The target is subunit IIA of a PTS cellobiose transporter from Actinomycetes, part of a phosphate relay that bacteria use to import sugar.

Target sequence: MDEDYEVAFQLIATAGNAKSEAVLAIRAAREGDFDGASKLMDSAQAQILDAHKLQTGLIQQEALGNPVPINIILVHAQDHLTSAMLMNDLAGELIELHSRVAAAGVSA

The site is mostly helical, with hydrophobic side chains bordered by histidines and acidic residues. A 72-residue minibinder faces it with its second and third helices.

Starting binder: SGEPDRAIDVLSRSIDVVRSLPSSPKINTLLAAVEQLRADVAGGQLSEREARELNRAMAKLLARLEERRRNQ

Backbone model:
């Protein structure tokens, strides 16, 4: 496994957590809970940073002469990270939109 | 049918074994990843070739998880 797939499993799990938190943040903002939305987005951004650190670690290992083999699961994990980054960007825009609608008093 | 169907089966069995092991950060990470992979396969996100590679990797993993369960 274990070493060949450990990074891929971690990337999949981390990206999944970030996507889930982004969706929850959007829902929180829609309900007017902007403090909760902000906390969820901070957590989601931390997860994406952790995933980027894992990717950077692969580059560092290759530079040290310890390349991690590329496999289909790792390629699939990279797709999840890209998707999570996009979801987080869109969530930020949607939260801002809900915030502006609430400030304009339209919901009241 | 074919390799994606076999992958769902192997992933489902792997999830069952992982859930029977003592909880830890590594076990929780593994569970989350295997559950996501099963969802990905069920959603048609892996080709026959990708599912075949996943099946090979998961077969090795499942064998080691079953051994771990037997050894506590």
């Amino acid at each position: 496994m274990d070493e060949d797939y450990e990074v891929a499993f971690q990337l999949i799990a981390t990206a999944g957590n970030a996507k889930s938190e982004a969706v929850l943040a959007i829902r929180a903002a829609r309900e007017g809970d902007f403090d909760g939305a902000s906390k969820l987005m901070d957590s989601a951004q931390a997860q994406i940073l952790d995933a980027h650190k894992l990717q950077t670690g692969l580059i560092q290992q290759e530079a040290l002469g310890n390349p991690v083999p590329i496999n289909i699961i790792l390629v699939h994990a990279q797709d999840h990270l890209t998707s999570a980054m996009l979801m987080n960007d869109l969530a930020g825009e949607l939260i801002e939109l809900h915030s502006r609608v609430a400030a304009a008093g339209v919901s009241a | 049918s074919g390799e994606p169907d076999r992958a769902i089966d192997v992933l489902s069995r792997s999830i069952d074994v992982v859930r029977s092991l003592p909880s830890s950060p590594k076990i929780n990470t593994l569970l989350a990843a295997v559950e996501q992979l099963r969802a990905d396969v069920a959603g048609g996100q892996l080709s026959e070739r990708e599912a075949r590679e996943l099946n090979r990797a998961m077969a090795k993993l499942l064998a080691r998880l079953e051994e771990r369960r037997r050894n506590q």

On binder helix 2, L30, A33, Q36 and L37 cover the patch around target F9 and I12, while D40 hydrogen-bonds to target H76 and H80. Helix 3 runs past target I72, I73, Y5 and F9, and its R64 forms a salt bridge with target D2.

Every structure and binding effect here is computed by a model rather than measured. Each mutant is made from, and compared with, the best design so far, called the incumbent.

## Mutant 1: positions 46, 53 and 58

What do L46->Q, E53->A and M58->Y do together?

Prediction: The effect is negative, and the start remains the incumbent. Originally, loop residue L46 grazes target H76, E53 rests against target I72, and M58 has no consistent partner. The mutant cannot be placed reliably, and no single change can be blamed.

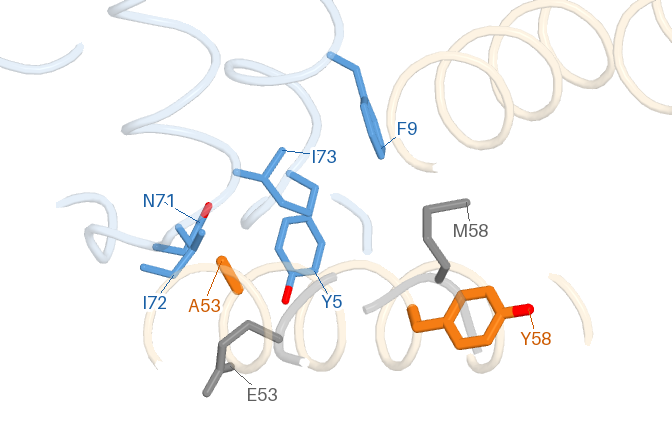
M58->Y and E53->A overlaid on the earlier pose near target Y5, F9 and I72, with old side chains gray, new ones orange and target residues blue. Here and below, any dashes link polar atoms that lie close in one sampled model; the text counts only contacts that most of the models share.

## Mutant 2: position 45

Does Q45->S, in the binder's loop, matter?

Prediction: It is harmless, but like every tie it is not carried forward. Glutamine only brushes target H76, and the shorter serine has no lasting contact, so there seems little to lose.

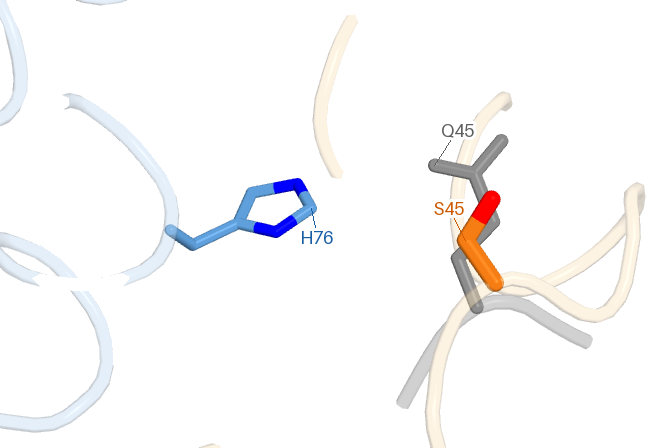
Q45->S beside target H76.

## Mutant 3: position 57

What comes of a longer side chain on helix 3, A57->Q?

Prediction: The effect is neutral. Alanine touches target Y5, while glutamine also reaches N71, I72 and I73 and hydrogen-bonds to the I73 backbone. Why these additions bring no gain is unclear.

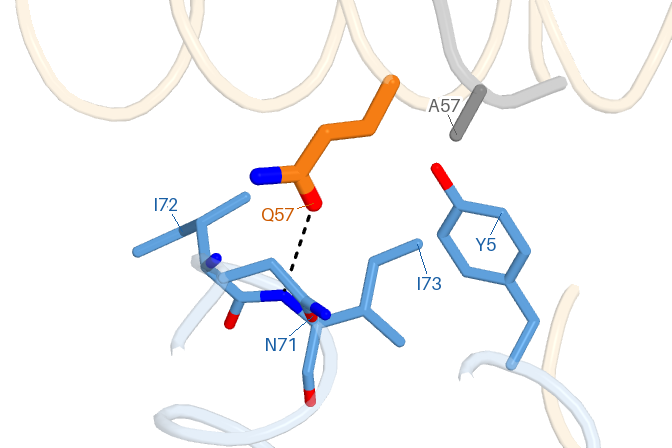
A57->Q among target Y5, N71, I72 and I73.

## Mutant 4: position 58

How does an aromatic ring on helix 3, M58->F, fare?

Prediction: It is neither helpful nor harmful. Unlike methionine, the ring settles against target F9, and binder A32 gains contact with target A13. Extra contact alone is apparently not enough.

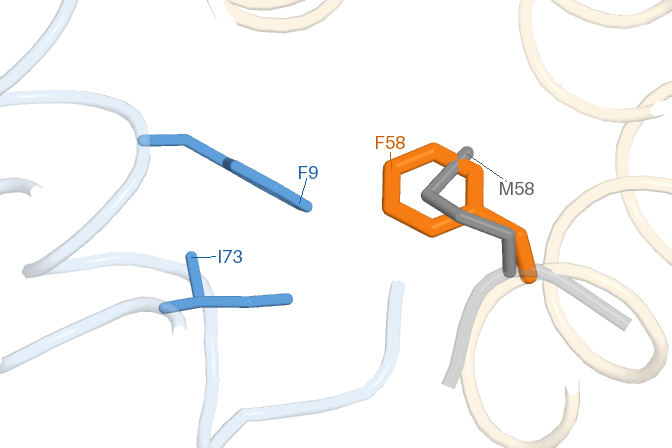
M58->F near target F9 and I73.

## Mutant 5: position 29

What if T29->E puts an acid on helix 2?

Prediction: The effect is neutral, with some doubt. Threonine lies against target Q10, but the mutant's placement is too uncertain to say what glutamate does. T29 stays.

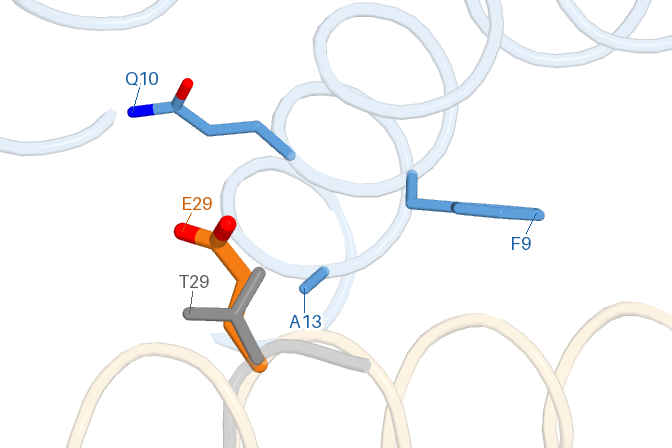
T29->E near target F9, Q10 and A13.

## Mutant 6: position 33

What happens with A33->F, on the inward face of helix 2?

Prediction: This change is harmful and is dropped. Alanine sits against target F9 and I12, and with phenylalanine the model finds no dependable arrangement. A likely reason is that a ring crowds a space suited to a methyl group.

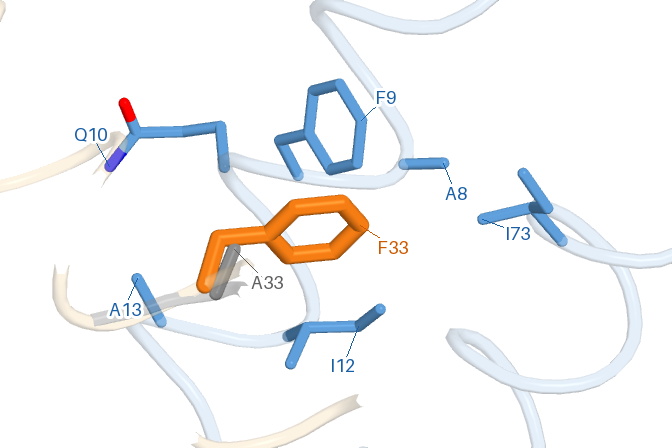
A33->F overlaid on the earlier pose near target F9, I12 and A13.

## Mutant 7: positions 30, 40 and 46

How do L30->W, D40->S and L46->S combine?

Prediction: Their effect is negative. In the incumbent, L30 meets target F9, D40 bonds to target H76 and H80, and L46 skims H76. The mutant's position is unresolved. Serine may be too short to bridge the histidines, or tryptophan too bulky, but the changes cannot be separated.

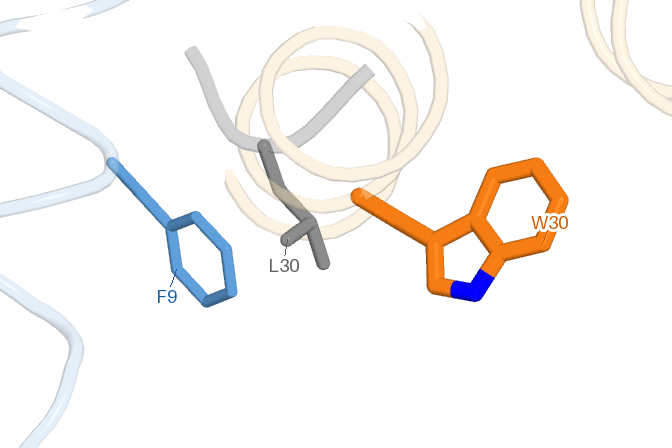
L30->W overlaid on the earlier pose beside target F9.

## Mutant 8: positions 36, 54 and 64

What about Q36->I with L54->Y and R64->Y?

Prediction: The set is harmful. It replaces the side chains against target I12 and H80 (Q36) and target I73 (L54), and removes the charge paired with target D2 (R64). Without a trustworthy complex, the cause stays open.

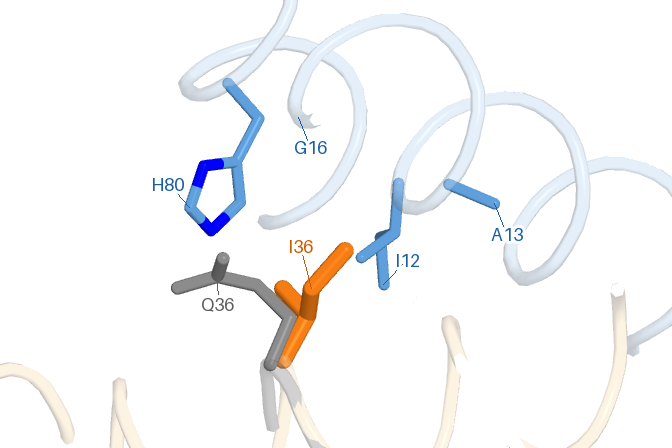
Q36->I overlaid on the earlier pose near target I12, A13 and H80.

## Mutant 9: position 37

What does removing a helix 2 side chain with L37->G do?

Prediction: The effect is negative, so L37 stays. Leucine spans target I12 and H76, and the glycine version has no well-defined placement. Glycine offers no side chain to bury and tends to loosen helices, either of which could explain this.

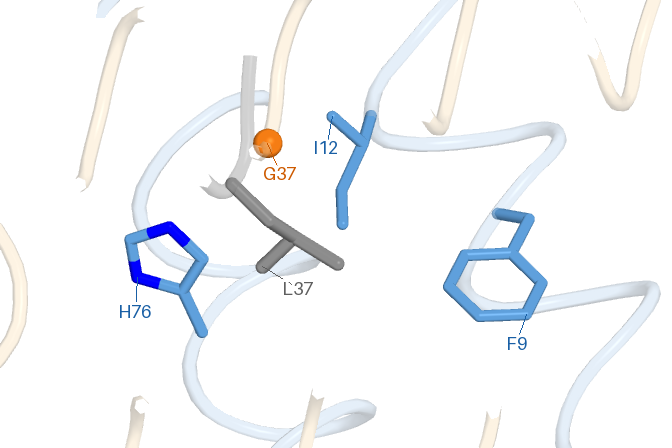
L37->G near target F9, I12 and H76.

## Mutant 10: positions 29, 30 and 55

Do T29->R, L30->I and N55->E shift the balance?

Prediction: Together they are harmless. Firm contacts from T29 to target Q10 and L30 to target F9 become glancing ones, and binder position 55 has no stable partner either way. This end of helix 2 seems forgiving.

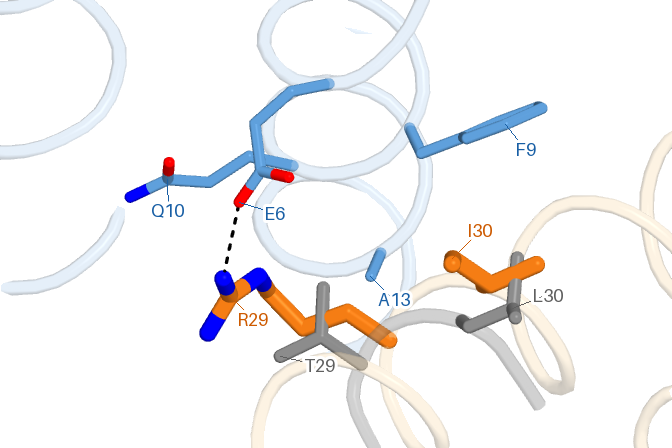
T29->R and L30->I near target E6, F9, Q10 and A13.

## Mutant 11: position 61

What follows from trimming a helix 3 side chain with L61->V?

Prediction: The effect is strongly positive, and this mutant becomes the incumbent. Leucine contacts target F9, whereas valine nestles against both Y5 and F9. The shorter branched side chain may let the helix sit more snugly on these rings. As the only change, it earns the credit.

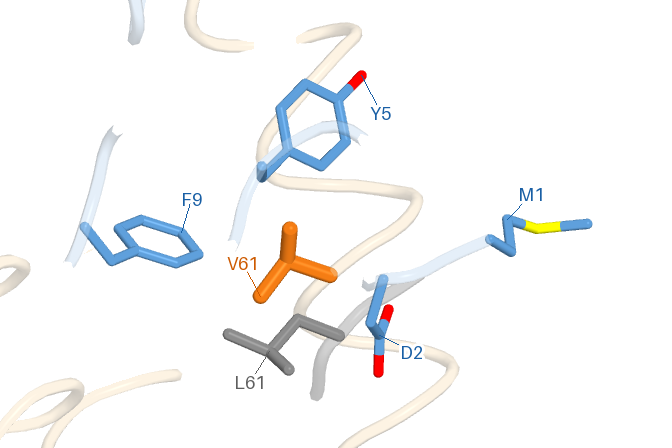
L61->V near target M1, D2, Y5 and F9.

## Mutant 12: positions 40, 46 and 64

With V61 in place, how do D40->H, L46->I and R64->A fare?

Prediction: They are very harmful, and none is kept. In the incumbent, L46 and R64 only graze target H76 and D2 respectively, while D40 hydrogen-bonds to target H76 and H80. Losing the aspartate is the natural suspect, but it is not tested alone and the mutant's geometry is uncertain.

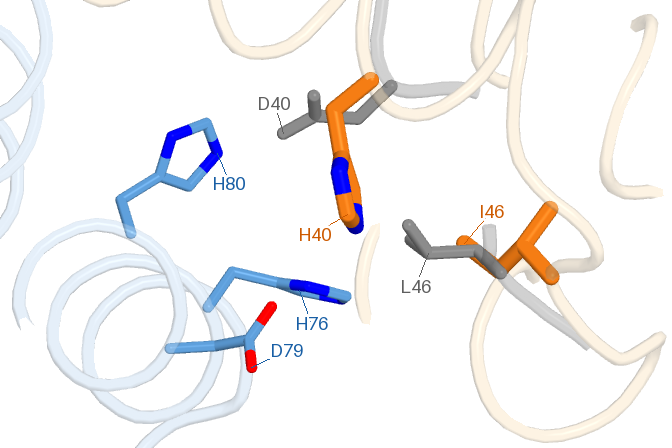
D40->H and L46->I near target H76, D79 and H80.

## Mutant 13: position 57

What does an acid on helix 3, A57->E, bring?

Prediction: It is helpful, and E57 joins V61 in the incumbent. Alanine touches target Y5 and I73. Glutamate keeps both, reaches N71 and hydrogen-bonds to Y5, whose hydroxyl suits a carboxylate. That bond may be what the earlier glutamine lacks, although glutamine is tested alongside L61, so the comparison is imperfect.

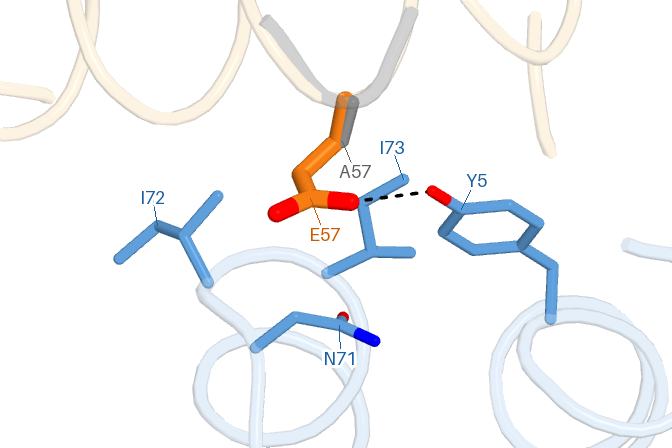
A57->E among target Y5, N71, I72 and I73.

## Mutant 14: positions 30, 36 and 58

What if L30->I, Q36->I and M58->I arrive together?

Prediction: The effect is neutral, leaving the incumbent in place. Position 30 still meets target F9, and position 36 target I12 and H80. Position 58 trades faint contact with target F9 and I73 for firmer contact with I73, and binder T29 picks up F9. Isoleucine seems to do much the same jobs.

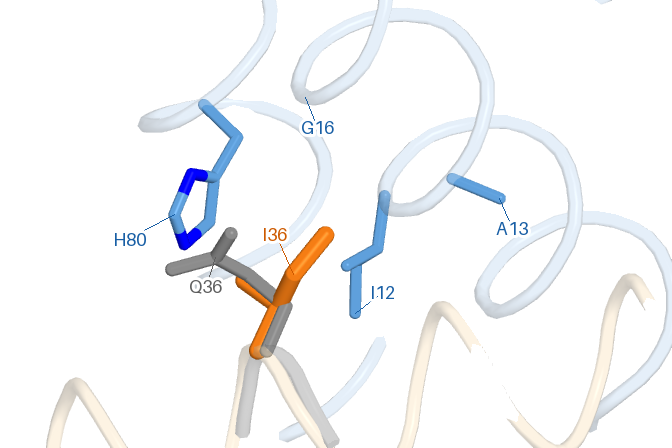
Q36->I near target I12, A13, G16 and H80.

## Mutant 15: position 54

How does helix 3 respond to L54->R?

Prediction: The effect is strongly negative, and L54 stays. Leucine lies against target I72 and I73, while the arginine mutant cannot be seated convincingly. These isoleucine side chains offer a charge no partner, so burying one is probably costly. Size may matter too, since the set containing L54->Y is also predicted to be harmful.

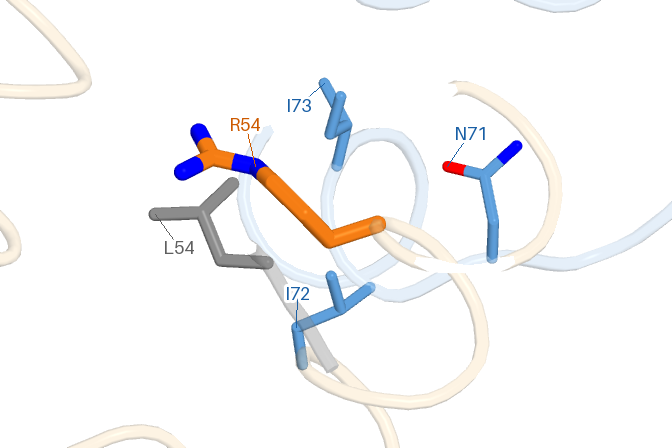
L54->R overlaid on the earlier pose near target N71, I72 and I73.

## Mutant 16: position 30

And the same swap on helix 2, L30->R?

Prediction: Here it is harmless, though not adopted. Arginine keeps leucine's contact with target F9 and adds a salt bridge to target E6, while binder V34 also meets F9. The nearby acid plausibly accommodates the charge.

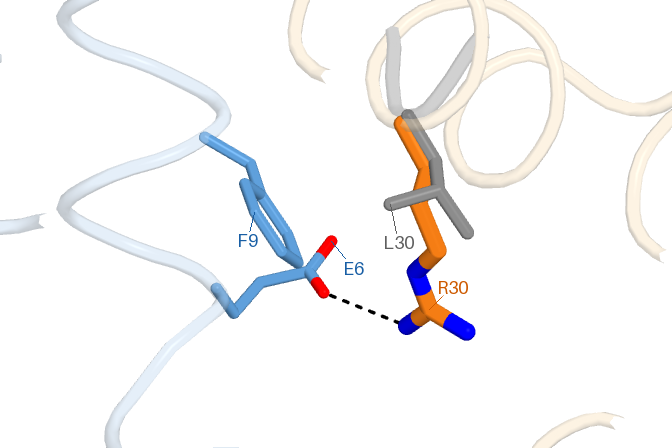
L30->R beside target E6 and F9.

## Mutant 17: positions 30, 46 and 59

What is the result of L30->I, L46->F and A59->E?

Prediction: The effect is positive, and all three enter the incumbent. I30 keeps target F9 and adds M1, while F46 leans on target H76, which leucine only brushes. Position 59 stays off the interface, and binder V34 and M58 gain contact with target F9 and I73 respectively. Since L30->I also appears in neutral mutants, the ring against histidine is an appealing explanation, but it is not isolated.

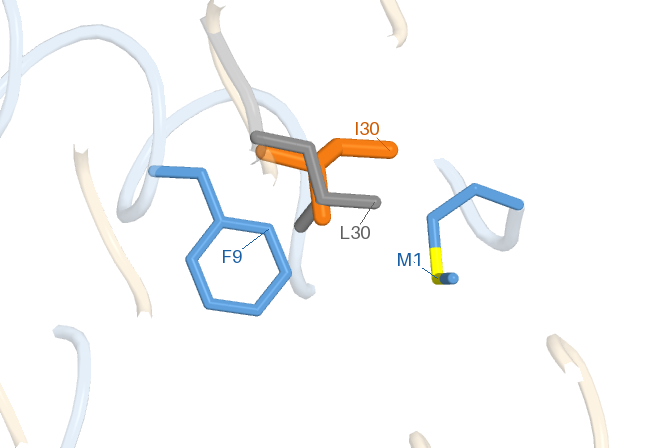
L30->I beside target M1 and F9.

## Mutant 18: position 68

Does R68->M, late in helix 3, make a difference?

Prediction: Its effect is neutral, and R68 stays. Arginine's faint contact with target M1 disappears, and M1 exchanges binder I30 for R64 as a neighbor. Contacts at this target terminus look interchangeable.

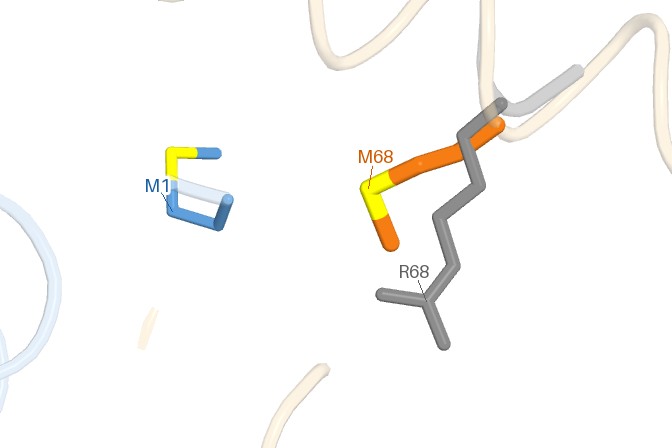
R68->M near target M1.

## Mutant 19: position 50

What about removing a helix 3 charge with E50->Q?

Prediction: The change is harmless, and the incumbent stands. Both side chains rest against target I72, suggesting that shape matters more than charge here.

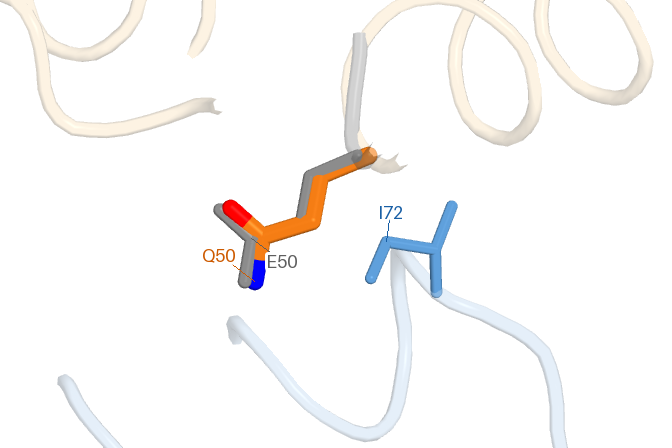
E50->Q beside target I72.

## What this target wants

The best design overall is mutant 17, carrying L30->I, L46->F, A57->E, A59->E and L61->V. Its predicted binding is far better than the start's, and its interface is modelled with confidence.

Final binder: SGEPDRAIDVLSRSIDVVRSLPSSPKINTILAAVEQLRADVAGGQFSEREARELNREMEKVLARLEERRRNQ

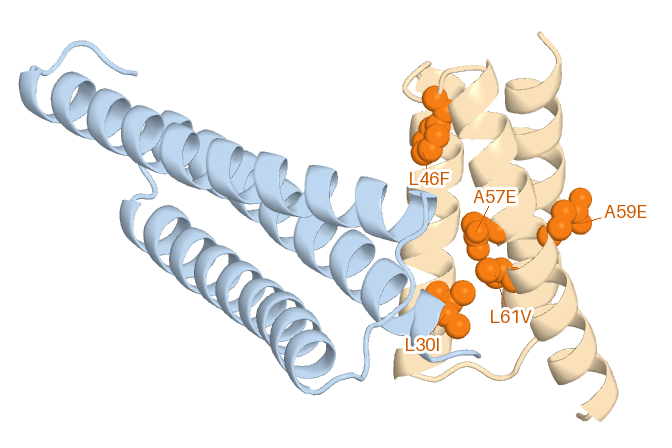
The final complex, with the target pale blue, the binder pale orange and side chains that differ from the start as orange spheres.

On binder helix 3, the predictions favor a compact valine at 61 against target Y5 and F9, and a glutamate at 57 that hydrogen-bonds to Y5. Both are supported by single changes. They also favor keeping leucine at 54 against target I72 and I73.

On helix 2, they favor a small residue at 33 against target F9 and I12, and leucine at 37 against target I12 and H76. Aspartate at 40, bridging target H76 and H80, and phenylalanine at loop position 46 also look valuable, though their evidence comes from combined changes.

Binder positions 29, 30, 36, 45, 50, 58 and 68 each accept some substitution at no predicted cost. The changes to avoid are bulk at 33, glycine at 37, arginine at 54 and probably any loss of the acid at 40. Overall, the predictions favor side chains whose size and polarity match their patch of the target, and additional contacts often bring no gain.